# Fitting an antibody to a charged helix and tail on YhbY

Arginine and lysine side chains pose a double problem for a binder: their tips favor acidic partners, while their long stems favor nonpolar cover. The site here, on the gammaproteobacterial RNA-binding protein YhbY, combines a helix rich in these residues with a C-terminal tail that mixes charged and hydrophobic groups.

Target sequence: MPSTQPPQQQPQEKPNPREAKRMRAIGHKLHPLVIVGDKGASDAVLAELDRALTDHELIKVRVNLPREERVAELQRLKERSGAHIVQATGRVALLLRKARKPKAHLSNLLREF

Starting antibody Fv: VH: EVQLQQSGAELVKPGASVKLSCTASGFTISDYFMHWVKQRPEKGLEWIGRIQVDKDEMKYDPKFQDKATITADTSSNTAYLQLSSLTSEDTAVYYCAGQEGLGLAYWGQGTTLTVSS VL: DIQMTQSPASLSASVGETVTITCRASGNIFIDLAWYQQKQGKSPQLLVYNINSPVDGVPSRFSGSGSGTQYSLKINSLQPEDFGSYYCQHSFYAPRTFGGGTKLEIK

Predicted complex (target, then binder):
């Protein structure tokens, strides 16, 4: 049976500074997995985001919107998914939602680089 | 309940090859990274490499790149370490380990390999 | 490749004493530092992961810490079952190198 995550690591818990730095380093190696088009995230895209966060915990998303609309859309993605925004640069953002029982072979937090 | 059962001790001649096995019970290896670790007599632990079993994707310490081959068989829930062109430097105990979180949480009992002319 | 410099290589101590084992990483390893205990003739066992998170069942007298690139395992009030060898390991970058080990002996 796969083991559970450490007790203090909650799905919505904010990463501490050292963890956040680690996640940004991982993010440098990631490619966008979820693409939000010029009309914003549809219900289908939000479902894809939820699946991606469930499987991988840390993902990169691309938001193909003008700058001012990108900020609002990222906030909407955060609110709808329950993810934390670890980093946002240009049209990409790094989103985090830790699982209580992560899939070891899928999680981007559980591999070496 | 988790167990990693390794194959028995091996005595082999220089220049030969050997294939060590590690059979898991209590978990399915295709959901995990499986690692191999070397420990020479009176020496520390050396990480050899690991396999991501579901993707058949390996990473090795460069020191072992031309020495070790890690494979797995999901049908038998078994990971393998093949060592080639054996020399006395390969005389050691070899451990398999299962990764949980970021740590090596499960360890086999070790297999002693002796390379002797 | 990241090198882990573990010290001391060996340490003699009495039951009831407090000891500290250290590892220094040659580069940034974030939170990716674990400690293992290996008793004579046995397999290693994971004690602490993510710098300071003990594995379930590990006695509270074991504690991990770290600042910058330096990490420590402290064992308060040593018990007879604590003697053996200890290894740190980093895991953010491959290869996932172990420290050289610390052999903790009675007296």
């Amino acid at each position: 049976m796969p083991s559970t995550q450490p007790p203090q690591q909650q799905p919505q818990e904010k990463p501490n500074p050292r963890e956040a730095k680690r996640m940004r380093a991982i993010g440098h190696k990631l490619h966008p997995l979820v693409i939000v088009g010029d009309k914003g995230a549809s219900d289908a895209v939000l479902a894809e985001l939820d699946r991606a966060l469930t499987d991988h915990e840390l993902i990169k998303v691309r938001v193909n919107l003008p700058r001012e609309e990108r900020v609002a859309e990222l906030q909407r993605l955060k609110e709808r998914s329950g993810a934390h925004i670890v980093q946002a640069t240009g049209r990409v953002a790094l989103l985090l939602r830790k699982a209580r029982k992560p899939k070891a072979h899928l999680s981007n937090l559980l591999r070496e680089f | 309940e988790v167990q990693l059962q390794q194959s028995g001790a091996e005595l082999v001649k220089p220049g030969a090859s050997v294939k060590l096995s590690c059979t898991a019970s209590g978990f399915t290896i295709s959901d995990y990274f499986m690692h191999w670790v070397k420990q020479r007599p009176e020496k520390g632990l050396e990480w050899i490499g690991r396999i991501q079993v579901d993707k058949d994707e390996m990473k090795y310490d460069p020191k072992f790149q031309d020495k070790a081959t890690i494979t797995a068989d999901t049908s038998s829930n078994t990971a393998y370490l093949q060592l080639s062109s054996l020399t006395s430097e390969d005389t050691a105990v070899y451990y398999c380990a299962g990764q949980e979180g970021l740590g090596l949480a499960y360890w086999g009992q070790g297999t002693t390999l002796t390379v002797s002319s | 490749d990241i090198q882990m410099t573990q010290s001391p290589a060996s340490l003699s101590a009495s039951v009831g004493e407090t000891v500290t084992i250290t590892c220094r990483a040659s580069g940034n390893i974030f939170i990716d530092l674990a400690w293992y205990q290996q008793k004579q003739g046995k397999s290693p066992q994971l004690l602490v992961y993510n710098i300071n998170s003990p594995v379930d069942g590990v006695p509270s007298r074991f504690s991990g810490s770290g600042s910058g690139t330096q990490y420590s395992l402290k064992i308060n009030s040593l018990q007879p079952e604590d003697f053996g060898s200890y290894y740190c390991q980093h895991s953010f970058y491959a290869p996932r190198t172990f420290g050289g080990g610390t052999k903790l002996e009675i007296k």

All structures and binding outcomes here come from computational prediction rather than experiment. Residues are numbered sequentially along each chain, not by an antibody scheme. Antibody residues are marked heavy or light, and each variant is built on the current lead and compared with it.

## The rim of the interface

The first variant pairs heavy D31N with heavy L102G, and predicted affinity is lower. Heavy Asn31 keeps the aspartate's packing and backbone hydrogen bond with target His105, but glycine gives up most of the leucine's contact with target Leu110. Lost hydrophobic cover is a plausible cost, although the removed charge may also matter.

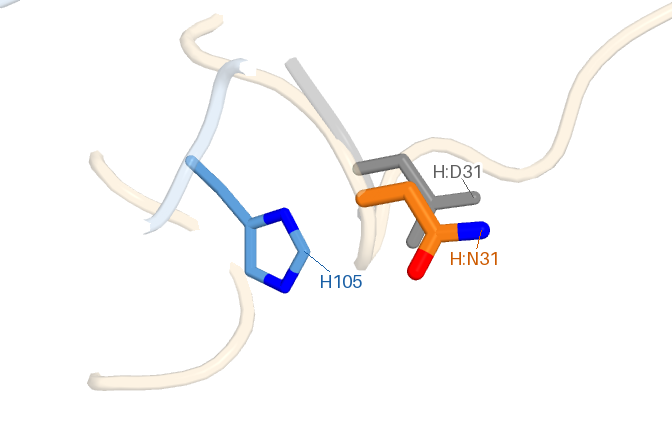
Heavy D31N beside target His105, with the old side chain gray, the new one orange and target residues blue. Throughout, dashed lines are the polar contacts of just the one model drawn; the description keeps to bonds found in a majority of the models.

Heavy S30T with light Y49L gives higher predicted affinity, making this the current lead. Heavy Thr30 only grazes target His105, as serine did, and light Leu49 drops the framework tyrosine's contact with target Pro6. Light Phe30 gains a backbone hydrogen bond to target Arg18, but the mutated residues' own contacts do not explain the gain.

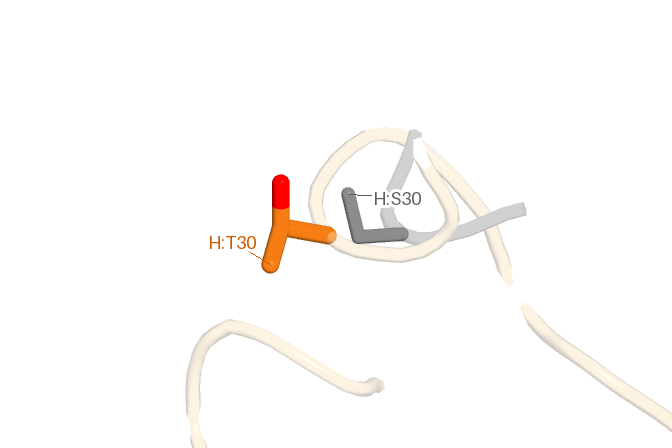
Heavy S30T, with no target residue near enough to be drawn.

With heavy E100F, heavy G101T and light Y93K, predicted affinity is higher again, and all three are carried forward. Heavy Phe100 brushes target Ala104 and Leu110, where glutamate had no steady contact. Heavy Thr101 stays marginal to target Leu110, as does light Lys93 to target Glu112 and Phe113.

The benefit may be indirect. Heavy Phe33 shifts from target Arg111 to Ala104, heavy Asp31 gains a backbone-to-backbone hydrogen bond with target His105, and light Phe30 reaches target Phe113, although heavy Gln52 and Lys59 lose hydrogen bonds.

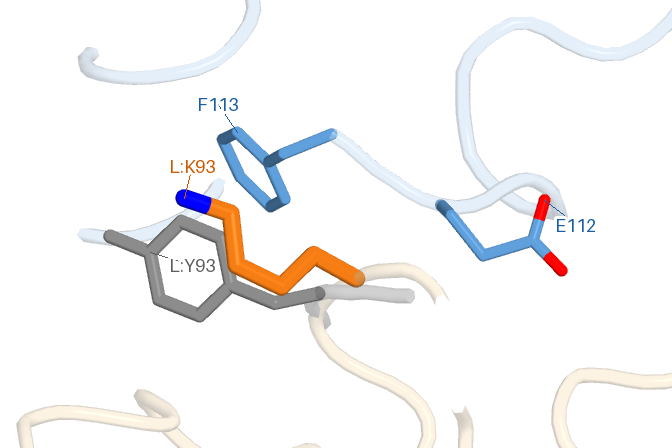
Light Y93K near target Glu112 and Phe113, with the old binder laid onto the new pose.

## Where the helix meets the tail

Light F30L together with light I51A leaves predicted affinity far lower. Light Phe30, in CDR-L1, spans target Lys21, Arg22, Ala25 and Phe113, whereas leucine retains only Arg22. Light Phe92 also loses its hold on target Phe113. Light residue 51 is barely in contact with target Arg18 before or after, so the likelier cause is losing the broad ring that links helix and tail.

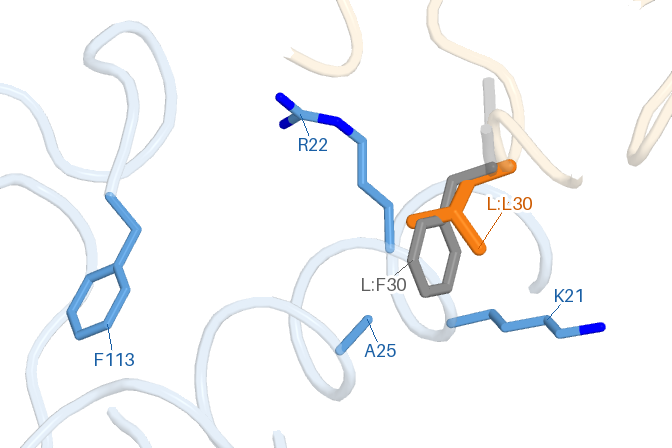
Light F30L among target Lys21, Arg22, Ala25 and Phe113.

Predicted affinity is also far lower for heavy Q99L, L102M and Y106V, all in CDR-H3. No reliable bound arrangement emerges, so only the lead's contacts offer clues. There, heavy Gln99 hydrogen-bonds to the backbone of target Leu110, which a leucine side chain cannot do. Heavy Leu102 lies against target Arg22 and Leu110, while heavy Tyr106 has no lasting contact.

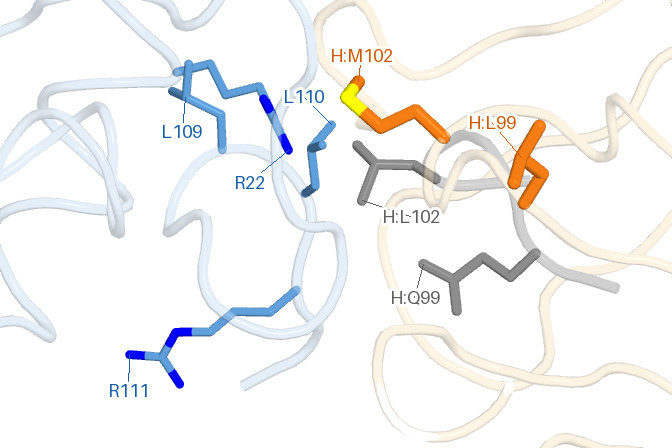
Heavy L102M and Q99L with target Arg22, Leu109, Leu110 and Arg111.

## The tail's charged side chains

Combining heavy D31W and light R96Y makes predicted affinity much lower, and the complex cannot be modelled with confidence. In the current lead, heavy Asp31 forms a salt bridge with target Lys103 and backbone hydrogen bonds with Ala104 and His105. Light Arg96 pairs with target Glu112. Neutral aromatics can replace neither charge, and their bulk may add to the problem.

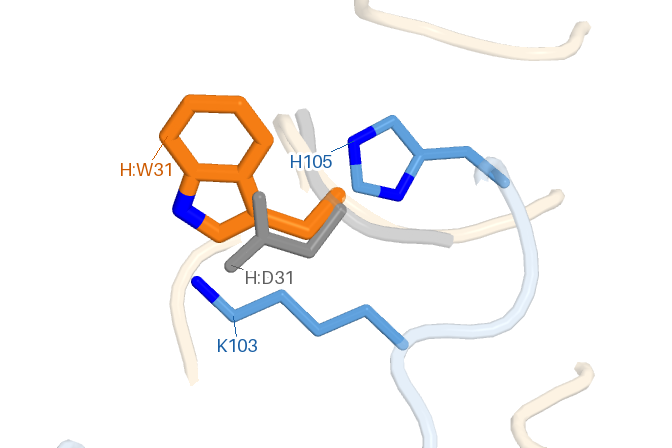
Heavy D31W near target Lys103 and His105, with the variant laid onto the earlier design's pose.

Heavy D31F, T101V and L102N likewise give far lower predicted affinity, with no dependable pose. Phenylalanine removes the charge facing target Lys103, and asparagine puts a polar amide where leucine covered target Leu110. Either could be costly. Valine replaces a threonine that hardly meets the target.

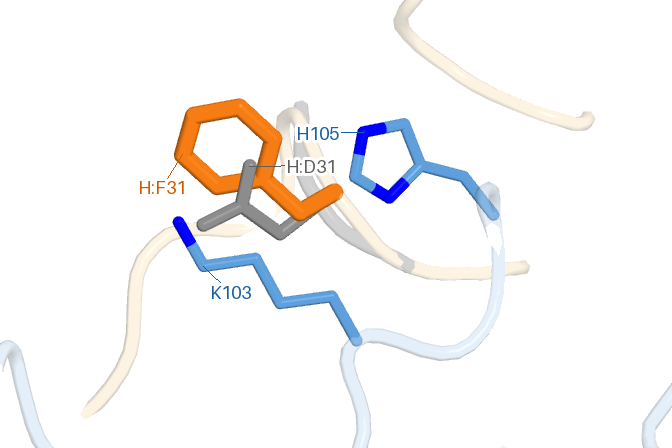
Heavy D31F near target Lys103 and His105, with the variant laid onto the earlier design's pose.

The next variant carries heavy Q52E and light S53K, and its higher predicted affinity makes it the current lead. Heavy Gln52, in CDR-H2, only skirted target His105 and Arg111, but the similarly sized glutamate forms a salt bridge with Arg111. An acid suits this spot, since heavy Lys55 places another positive charge nearby.

Light Lys53 just reaches target Glu19, where serine had no steady contact, and light Ile51 settles against target Arg18. The salt bridge is the clearest explanation, though it is not tested alone.

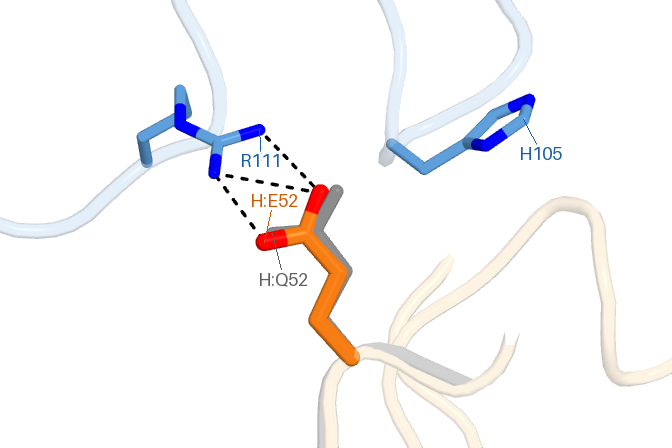
Heavy Q52E with target His105 and Arg111.

Heavy D31N, E52Q and Q99L together result in much lower predicted affinity. Heavy Asn31 still hydrogen-bonds to target His105, but the salt bridges to target Lys103 and Arg111 disappear, as does the hydrogen bond to the Leu110 backbone. Heavy Phe33 also slips off target Ala104 and His105. Amides preserve the acids' shape, which suggests that charge matters, although Q99L may share the blame.

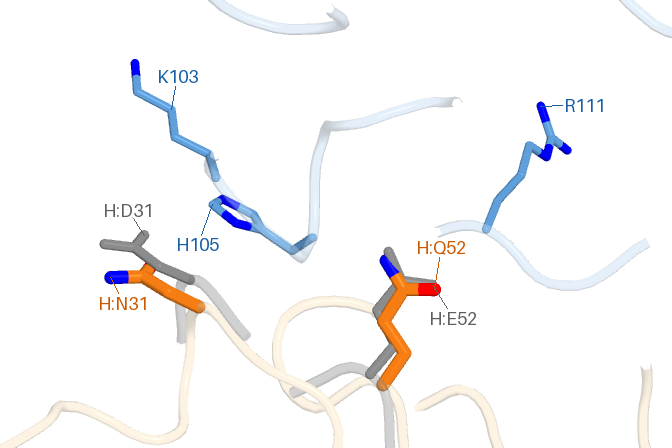
Heavy D31N and E52Q with target Lys103, His105 and Arg111.

## Along the target's helix

For heavy F33S with light F30D, predicted affinity is far lower and the binding mode is unresolved. In the lead, heavy Phe33 covers target Ala104 and His105, while light Phe30 rests on the helix and target Phe113. Aspartate might seem suited to target Lys21 and Arg22, but this position appears to need a broad nonpolar face. Both rings go at once, so their contributions cannot be separated.

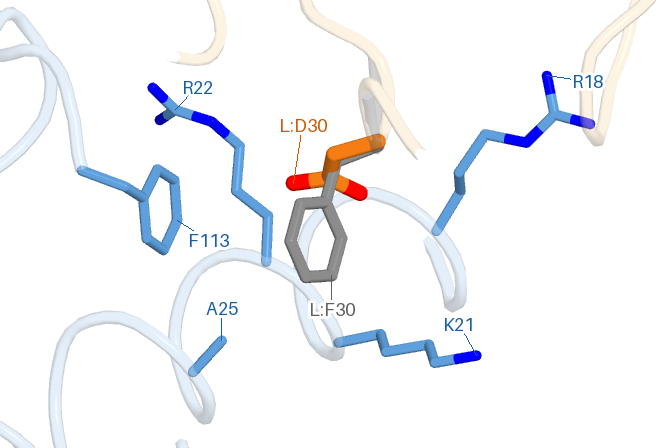
Light F30D near target Arg18, Lys21, Arg22, Ala25 and Phe113, with the variant laid onto the earlier design's pose.

Light I51A plus light S91T lowers predicted affinity. Alanine surrenders most of the isoleucine's packing against target Arg18, while light Thr91 stays as peripheral to target Glu112 as serine was. Heavy Leu102 loses target Arg22, and new heavy-chain contacts near the target's N-terminus apparently do not compensate.

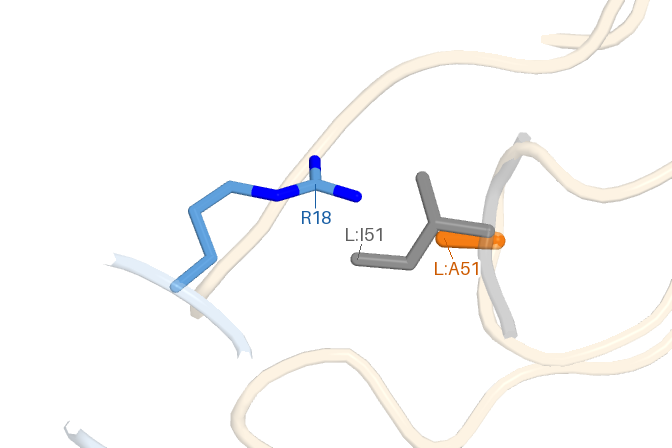
Light I51A beside target Arg18, with the old binder laid onto the new pose.

When light S91T is paired with light N52D instead, predicted affinity is about the same, and the lead stands. Light Asp52 forms a salt bridge with target Arg18, where asparagine had no steady partner, and light Thr91 remains marginal. However, light Ile51 loses its packing on target Arg18, and heavy Leu102 again leaves target Arg22. The new charge pair may simply offset those losses.

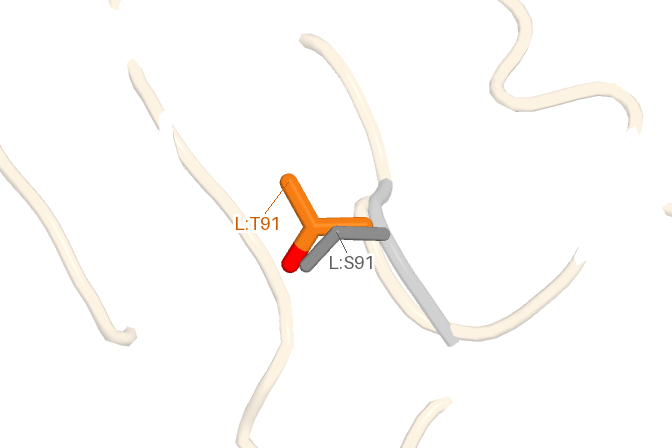
Light S91T, with no target residue close enough to be shown.

## Around target His105 and Glu112

Heavy T30V and D54N leave predicted affinity essentially unchanged, so neither is kept. Valine grazes target His105 much as threonine does, and asparagine packs against it like aspartate. Heavy Asp54 has no salt bridge to lose, which may explain why its charge seems dispensable.

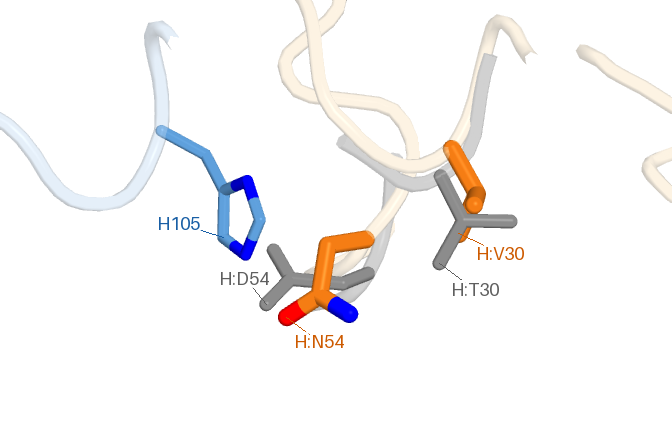
Heavy D54N and T30V beside target His105.

With heavy D31S and R50H, predicted affinity is far lower, and no trustworthy complex is obtained. Serine lacks the charge that paired with target Lys103. Histidine, shorter than arginine and mostly neutral, is a poor substitute in the salt bridge to target Glu112.

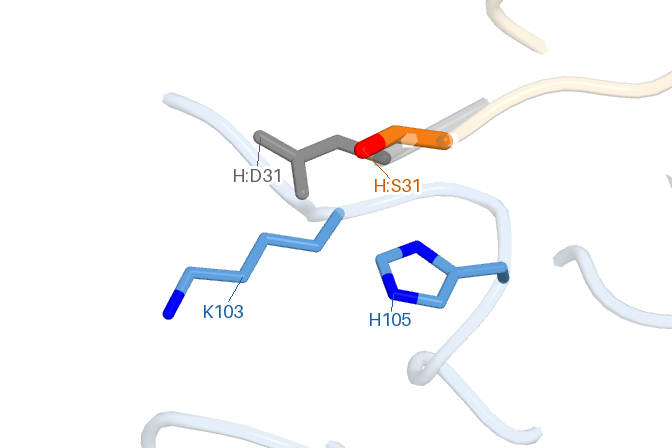
Heavy D31S with target Lys103 and His105.

Heavy Y32E with light R96L also yields much lower predicted affinity and an uncertain pose. Glutamate puts a charge where tyrosine lay against nonpolar target Ala104, and leucine cannot reproduce the arginine's salt bridge with target Glu112. Either mismatch could account for the drop.

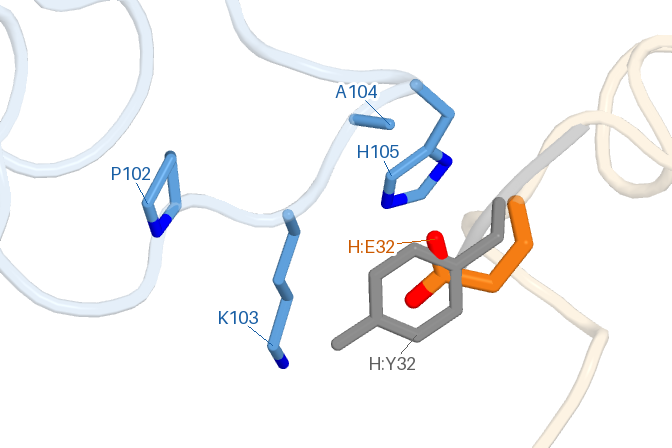
Heavy Y32E near target Pro102, Lys103, Ala104 and His105, with the variant laid onto the earlier design's pose.

## The whole interface

The best design carries heavy S30T, Q52E, E100F and G101T, with light Y49L, S53K and Y93K. Its predicted affinity is far higher than the starting antibody's, and its interface is modelled with confidence.

Final antibody Fv: VH: EVQLQQSGAELVKPGASVKLSCTASGFTITDYFMHWVKQRPEKGLEWIGRIEVDKDEMKYDPKFQDKATITADTSSNTAYLQLSSLTSEDTAVYYCAGQFTLGLAYWGQGTTLTVSS VL: DIQMTQSPASLSASVGETVTITCRASGNIFIDLAWYQQKQGKSPQLLVLNINKPVDGVPSRFSGSGSGTQYSLKINSLQPEDFGSYYCQHSFKAPRTFGGGTKLEIK

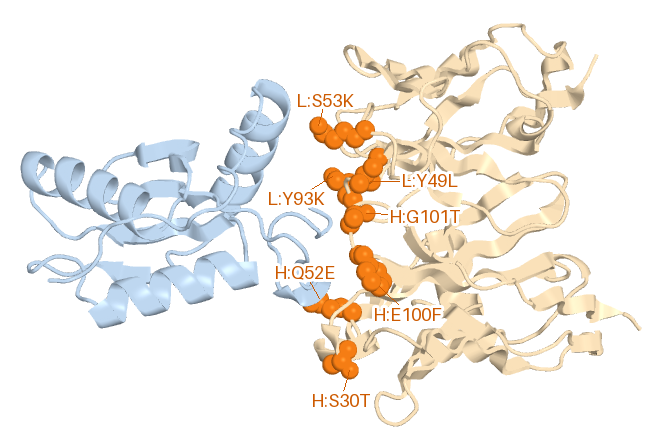
The final complex, with the target pale blue, the binder pale orange and side chains that differ from the start as orange spheres.

The predictions favor matched charges along the target's tail: acids at heavy 31 and 52 facing Lys103 and Arg111, and arginines at heavy 50 and light 96 facing Glu112. They also favor a hydrogen-bond donor at heavy 99 for the backbone of target Leu110.

The preferred packing comes from phenylalanine at light 30 across helix and tail, aromatics at heavy 32 and 33 over target Ala104, leucine at heavy 102 against target Leu110, and isoleucine at light 51 along target Arg18. Light Asp32, paired with target Arg22, and light Phe92, against target Phe113, also contribute contacts but are never varied.

Because mutations always come in groups, these preferences are inferences. Heavy 30 and 54 appear to tolerate conservative changes. Elsewhere, the predictions argue against neutralizing the paired charges on the tail, shrinking the packing side chains or replacing them with polar ones.